A tyrosine on one helix of the target, a nuclease from Enterobacteriaceae, lay in the middle of the site covered by a 70-residue minibinder. Nonpolar side chains surrounded it, and arginines stood farther out. Every structure and binding outcome described here was predicted by computation, and none came from an assay.

Target sequence: MKWGVIWALGVSCSVNADVTGKVVKILDGDTIEVLSGEQATRIRLNGIDAPEKDQPYGQRSRQYLTSLIGGKQVVAVGNKKDRYGRLLATINLNNQDVNGIQVYAGMAWAYRYQGRLTVERYGEYEQNAKSAKRGLWSQRDPIEPMKWRKYKGH

Starting binder sequence: STITEEEARAIFAKHGLPELAEAALPFVKEARKSGKKVDFDNVDFSKYSDKILKNPEALVKVFDEIDALQ

In silico complex, binder last:
């Protein structure tokens, strides 16, 4: 059969298409839902860690993200899911990295796994926000969301 | 909070966002009537998304300045 291998090596048939759709829900400063056709996809903004909803600056972080992308058509770039089944993605709007903007604006921390940044350029965005005391960095003693979750028994 | 509508409008204009003040002023007015701090967390600025994206720090500077006065 001359059709024995249609797929490129590396299994290009894996769905690597980005999710394109309207932002219909913003749950917190790093979690949204995008509606593409009739499919709603829950998305975790990759590389960032926003204050929790019950954490100081958490509602401000959510509101700022809503101001950026609420009701807008976005492209969610990413093909991996976390352990909760959320799509890990970078949100693009008008060729801008919304995840990076959340960090630059001082609305989220740059995410670190075992002390290492998962998206290197977000480290400098975070440092810029810290130096300017912008957003959550205007607080006297901001608490990392991971530490907050531990203190609250999450 | 005790910030006035005039103060809020001036802060938004100072940071290049005068049209966003109009979305916020009803919340300033309500906060003054109730004697509470203005809570901008529920104001919908998404109509101005393109403007916010072009200068991401401007709206944050507004929030930070207003929070400092309250």

That tyrosine, Y64, met binder I52 from helix 3, P56 from the following loop, and L59 and V60 from helix 4. Binder L53 rested against target L68, L93 and Q96. Binder D41 and D67 formed salt bridges with target R60, as did binder E57 with target R134. Each design made substitutions in the best binder so far, called the template, and was compared with it.

The first design introduced F63Y in helix 4 and likely won on binding against the starting template. The phenylalanine had leaned on target R60 and Q63, whereas the tyrosine kept only R60. A hydroxyl may suit a ring lying beside such polar residues, although no new hydrogen bond appeared to explain the gain. F63Y was carried forward.

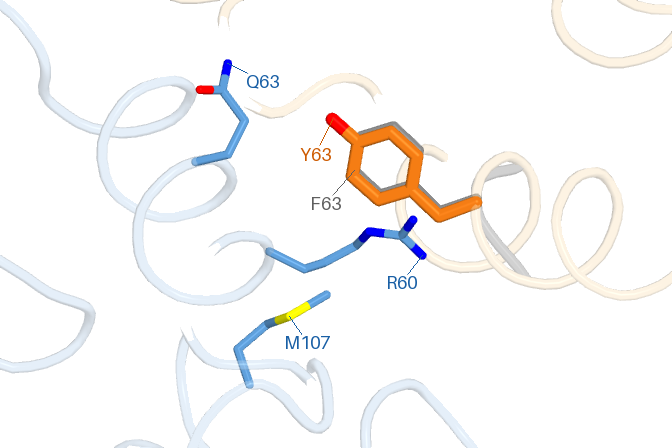
F63Y beside target R60, Q63 and M107, with the old side chain in gray, the new one in orange and target residues in blue. Only one of the repeated predictions is pictured each time, with dashes for its possible hydrogen bonds; the discussion ignores those that don't recur across predictions.

The F40L variant was predicted to perform on par with the template. Either side chain at this loop position only grazed target Q63, so the ring apparently offered the interface little. Binder D41 settled against target R60 and binder S46 against target S67, without a clear benefit, and the template stayed as it was.

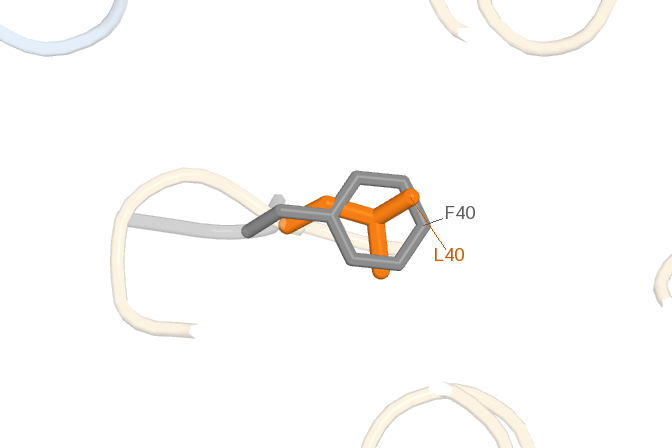
The F40L substitution in a binder loop.

Together, E22A, Y63M, D64E and L69K left the modelled binder no more or less sticky toward the target. Binder positions 22 and 69 had no lasting contact before or after. Methionine took over the tyrosine's packing against target R60, and glutamate reproduced the aspartate's hydrogen bonds to target Y57 and the G135 backbone. Such like-for-like exchanges may explain the tie, though opposing effects can also cancel within a group. The set was not adopted.

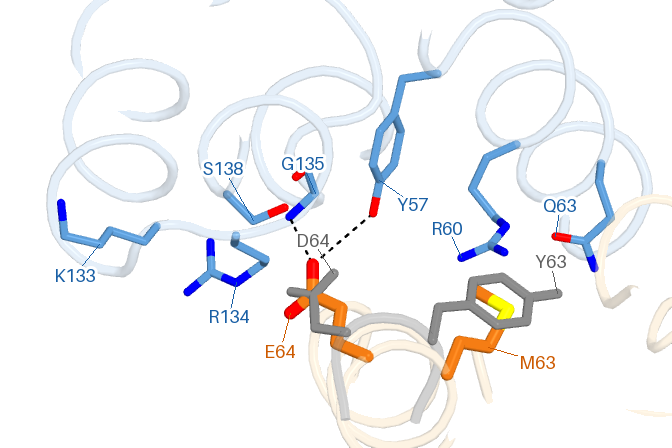
D64E and Y63M, with target residues including Y57, R60, Q63 and G135.

A design combining L53E, E57Q, D64G and D67E likely lost to the template on binding. Glutamate at binder position 53 traded the leucine's contacts with target L68, L93 and Q96 for a hydrogen bond to N94. Binder Q57 still touched target R134 but lacked the salt bridge and the hydrogen bond to target Y104. Binder G64 let go of the target, while E67 preserved the bridge to target R60. Both nonpolar packing and polar bonds had been removed, so no single substitution could be blamed.

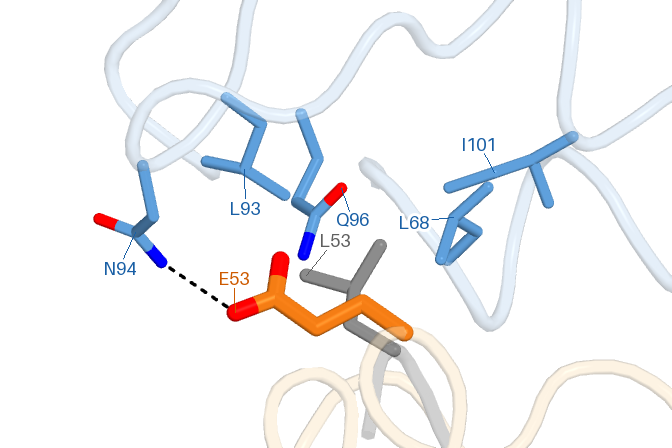
L53E among target L68, L93, N94, Q96 and I101.

The P56R variant was predicted to perform far worse than the template. Arginine kept the proline's backbone hydrogen bond to target Y64 and its contact with I101, and even reached Y104, but binder I52 came away from target Y64. Proline restricts the backbone, and here it plausibly shaped the loop between helices 3 and 4 so that neighbouring residues could seat properly.

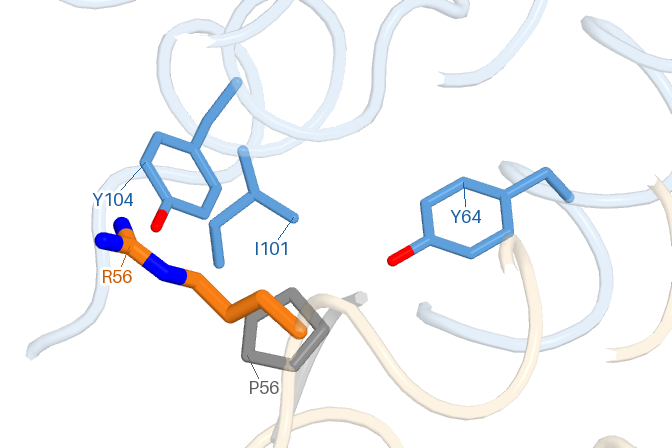
P56R near target Y64, I101 and Y104.

In the model, D50F, L53K, E57R and V60E made the binder far less sticky toward the target. The variant could not be placed reliably, so only the old contacts offered clues. Charges had replaced binder L53 and V60, the latter formerly nestled among target Y64, A105, M107 and R134. An arginine had also replaced the acidic partner of target R134. Burying charges and bringing like charges together are both costly, and either may have contributed.

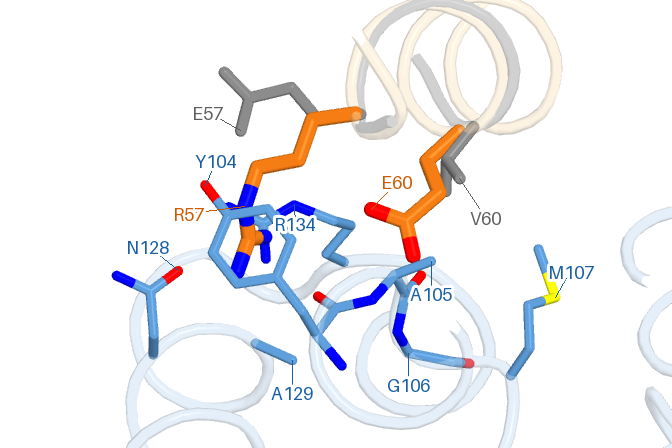
V60E and E57R laid onto the template's pose, near target Y104, A105, M107 and R134.

Against the template, I52A likely lost on binding by a wide margin. The isoleucine had spanned target Y64, S67 and L68, while alanine only brushed the latter two. Farther away, binder D64 lost its hydrogen bonds to target Y57 and G135. Because this substitution came alone, it suggested that nonpolar bulk at position 52 steadied the interface well beyond its own neighbourhood.

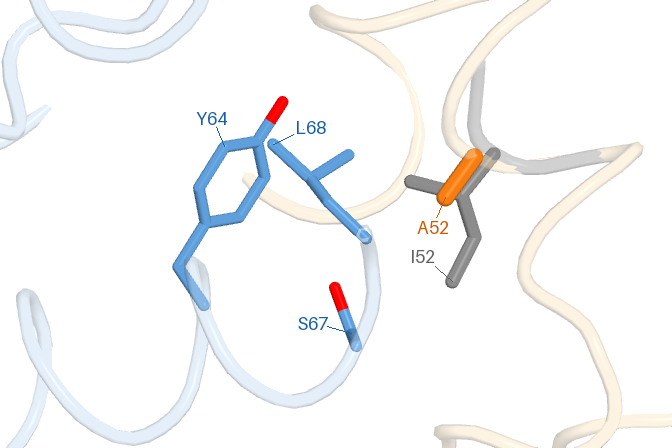
I52A facing target Y64, S67 and L68.

The Y63Q variant was computed to bind less well than the template. Glutamine still lay against target R60, but binder L59 lost touch with target Y64. A smaller, more polar side chain probably gave less support to the surrounding packing, even while touching the same partner. Tyrosine stayed.

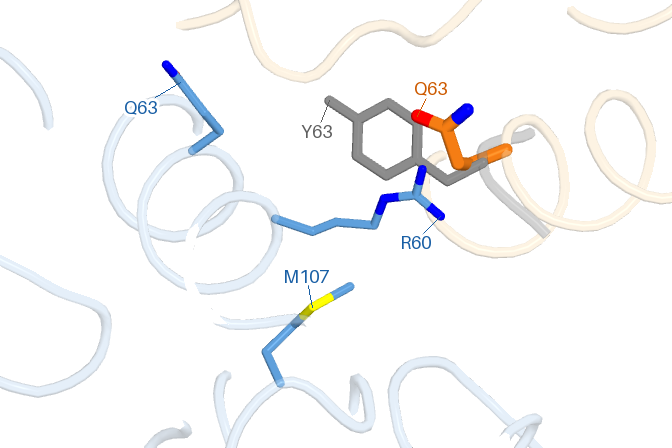
Y63Q in the binder, alongside target R60, Q63 and M107.

On its own, D64E made no appreciable difference to the binder's predicted stickiness. The longer acid in helix 4 kept the hydrogen bond to the backbone of target G135 and gave up the one to target Y57. Binder E57 gained packing against target Y104, while binder L53 and V60 lost some of theirs. The bond to Y57 thus seemed dispensable, and the template was unchanged.

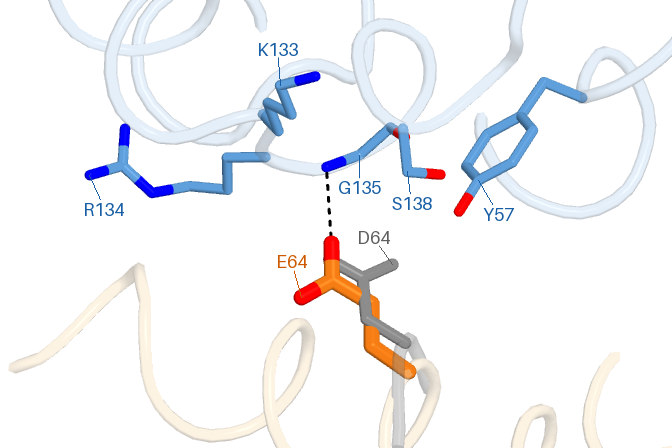
D64E near target Y57, K133, R134, G135 and S138.

D50S likely tied with the template on binding. The aspartate in helix 3 had formed a hydrogen bond with target N94, which serine hardly reached. A polar group often bonds to water about as well as to a protein partner, which may be why the loss cost so little. Aspartate was retained.

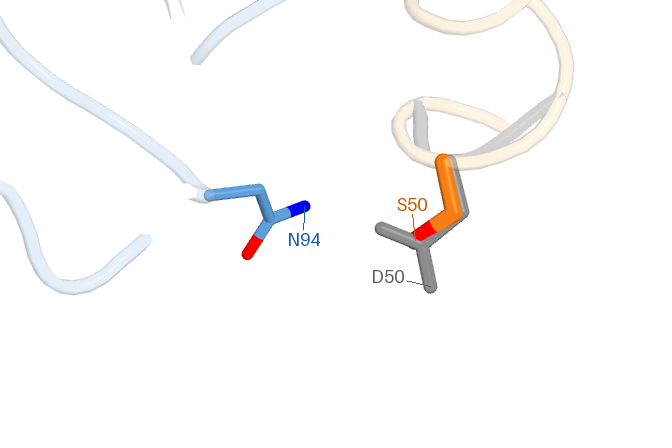
D50S beside target N94.

The K51A variant was expected to perform about as well as the template and was not kept. Neither lysine nor alanine engaged the target steadily. Although position 51 lay right next to binder I52, successive side chains in a helix point in different directions, so neighbours can respond very differently to being trimmed.

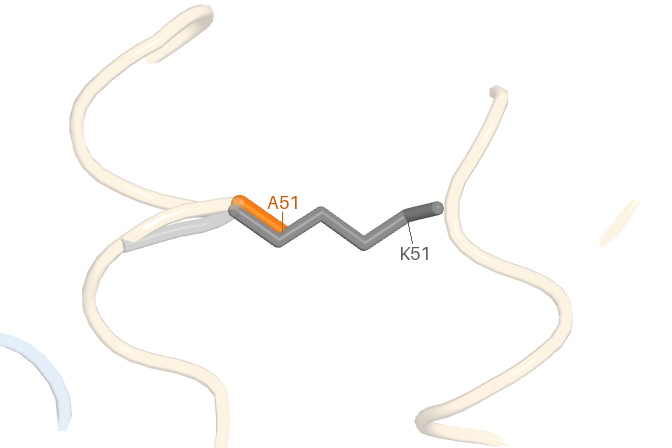
The K51A substitution in binder helix 3.

D50E left the modelled binder about as sticky as before. Glutamate preserved the charge but only skimmed target N94, without the aspartate's hydrogen bond. As with serine, the bond appeared to be worth little, and the template remained in place.

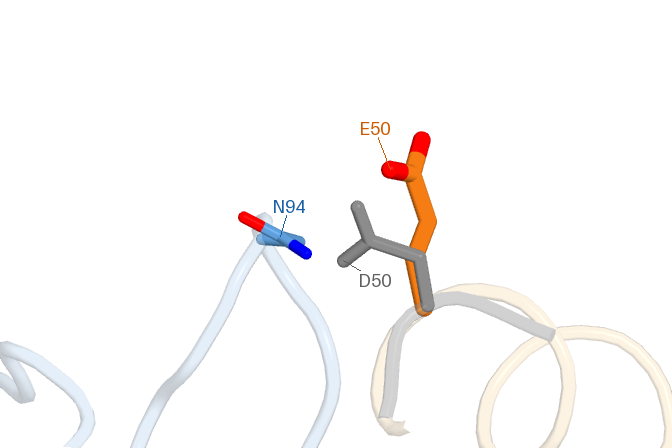
D50E beside target N94.

The combination of F27M, V28I, F40L and D64E likely beat the template on binding. Binder positions 27 and 28, in helix 2, had no steady contact with the target before or after. Binder L40 only grazed target Q63, and E64 held the target G135 backbone but not Y57. Elsewhere, binder Y63 gained packing against target M107, binder D41 shifted its packing from target Q59 to R60, and binder S46 reached target S67.

F40L and D64E had each tied alone, so the helix 2 substitutions may have adjusted the fold behind the interface, or the changes may have worked only together. No variant separated these possibilities. All four were carried into the new template.

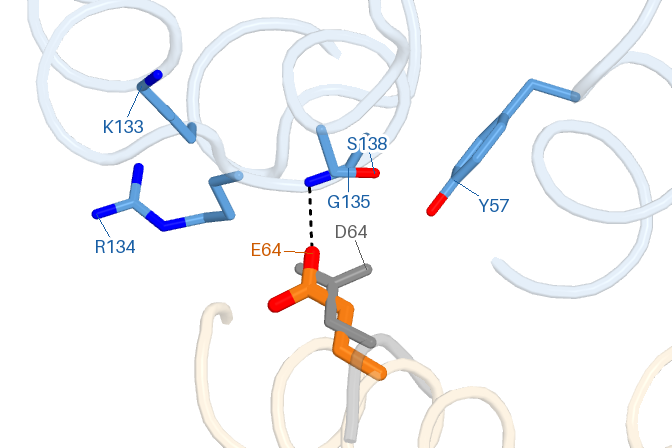
D64E with target Y57, K133, R134, G135 and S138.

The E57Q variant was predicted to match this new template and was set aside. Glutamine remained against target R134 but lost the salt bridge, along with the hydrogen bond and packing to target Y104. An exposed ion pair may scarcely repay the cost of shedding water. The tie also hinted that E57Q had not been the main liability when it accompanied L53E, D64G and D67E, though the template had changed since then.

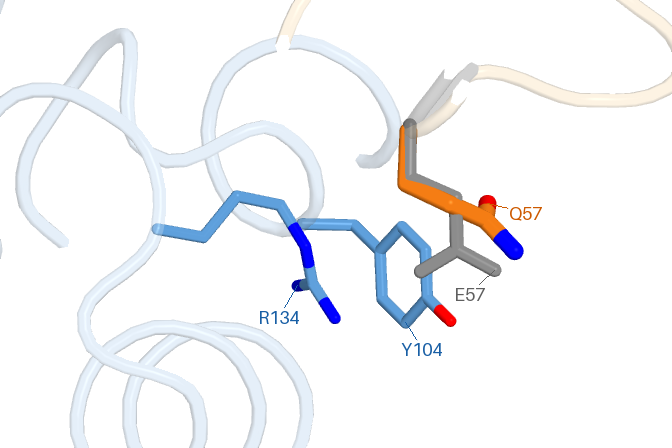
E57Q near target Y104 and R134.

N42S rendered the binder neither more nor less sticky in the prediction. The loop asparagine had made only glancing contact with target Q63, and serine made none that persisted. There was apparently little to lose here, and the template stood.

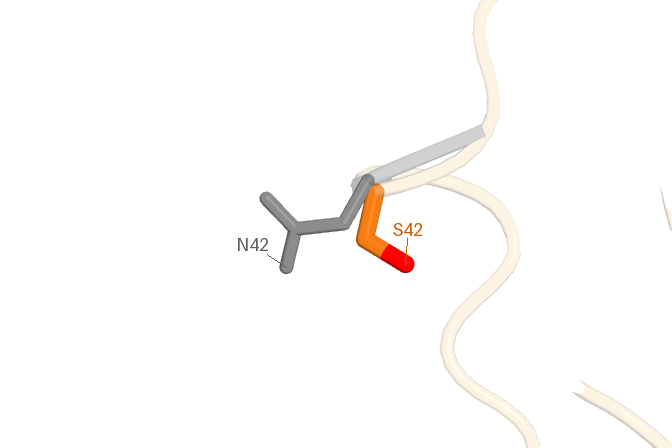
The N42S substitution in a binder loop.

A design with D50E, L53F, Y63D and E64N likely lost heavily to the template on binding. No dependable arrangement of the complex emerged, leaving its contacts unknown. Phenylalanine may have fitted poorly where leucine met target L68 and L93, and aspartate removed the ring that had covered target R60 and M107. Asparagine also altered the binder's link to target G135. D50E had been tolerated alone, which cast suspicion on the other three without singling one out.

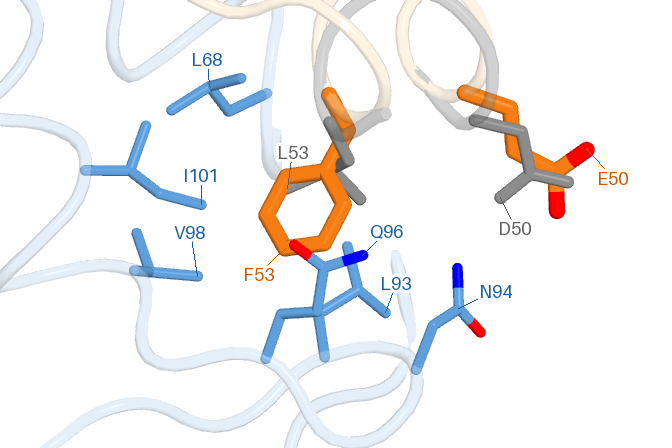
L53F and D50E, with target residues including L68, L93, N94 and Q96.

The S46T variant performed on par with the template in the calculation. Threonine kept this loop's backbone hydrogen bond to target K72 and its contact with G70, while exchanging target S67 for T66. A bond made through the backbone can survive a modest side-chain change, which probably explained the tolerance. Serine was kept.

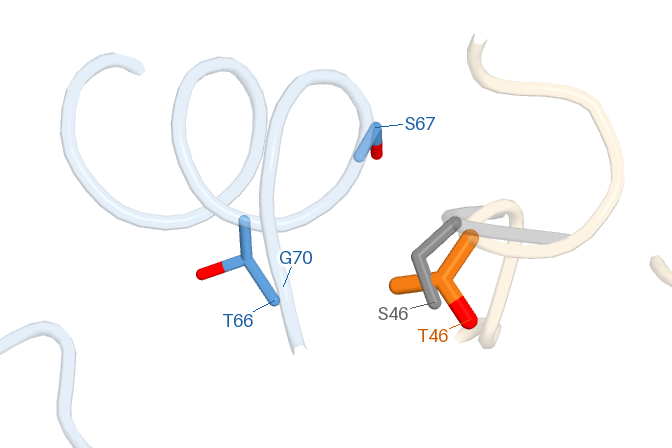
S46T next to target T66, S67 and G70.

Together, S49E, D50E, E57L and Y63W made the modelled binder much less sticky toward the target. Binder E49 swapped the serine's hydrogen bond to the target L68 backbone for a salt bridge with K72, and binder E50 hardly reached target N94. Leucine at position 57 replaced polar bonds with packing against target Y104, A105 and R134, while tryptophan spread over target R60, Q63, Y64 and M107. Meanwhile, binder I52 and L59 both lost contact with target Y64. The added contacts may have come at the expense of this central packing, though the substitution responsible was not isolated.

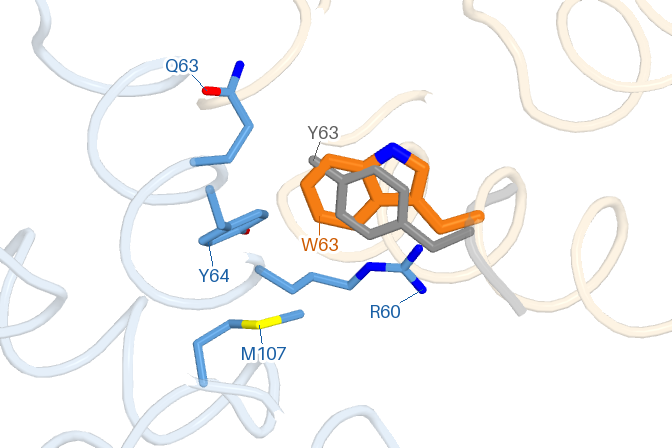
Y63W among target R60, Q63, Y64 and M107.

The best design overall was the template carrying F27M, V28I, F40L, F63Y and D64E. It was predicted to bind far better than the starting binder, and its interface was modelled with confidence.

Final binder sequence: STITEEEARAIFAKHGLPELAEAALPMIKEARKSGKKVDLDNVDFSKYSDKILKNPEALVKVYEEIDALQ

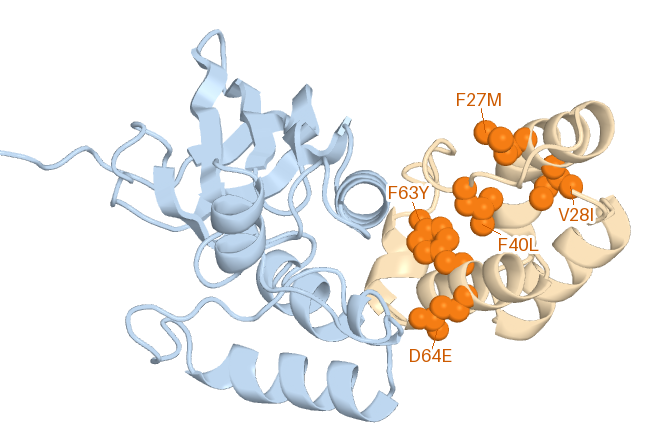
The final complex, with the target in pale blue, the binder in pale orange and side chains that differ from the start as orange spheres.

The predictions favored a binder that kept close nonpolar packing around target Y64 and L68. The clearest needs were the bulk of binder I52 and the proline at position 56, since I52A and P56R each caused a large predicted loss. Binder L53, L59 and V60 completed this surface, although L53 and V60 were changed only in groups and L59 was never varied. At binder position 63, beside target R60 and M107, tyrosine was preferred to phenylalanine and glutamine, while methionine was tolerated within a group.

Around that centre, the favored design kept the acidic binder residues D41 and D67 against target R60, a small serine at position 49 bonded to the target L68 backbone, and an acid at position 64 near target G135. Binder positions 40, 42, 46, 50, 51 and 57 accepted the single substitutions tried. The predictions argued against shrinking I52 or replacing P56 with arginine and, less directly, against putting charges at positions 53 and 60 or gaining new contacts at the cost of the packing on target Y64.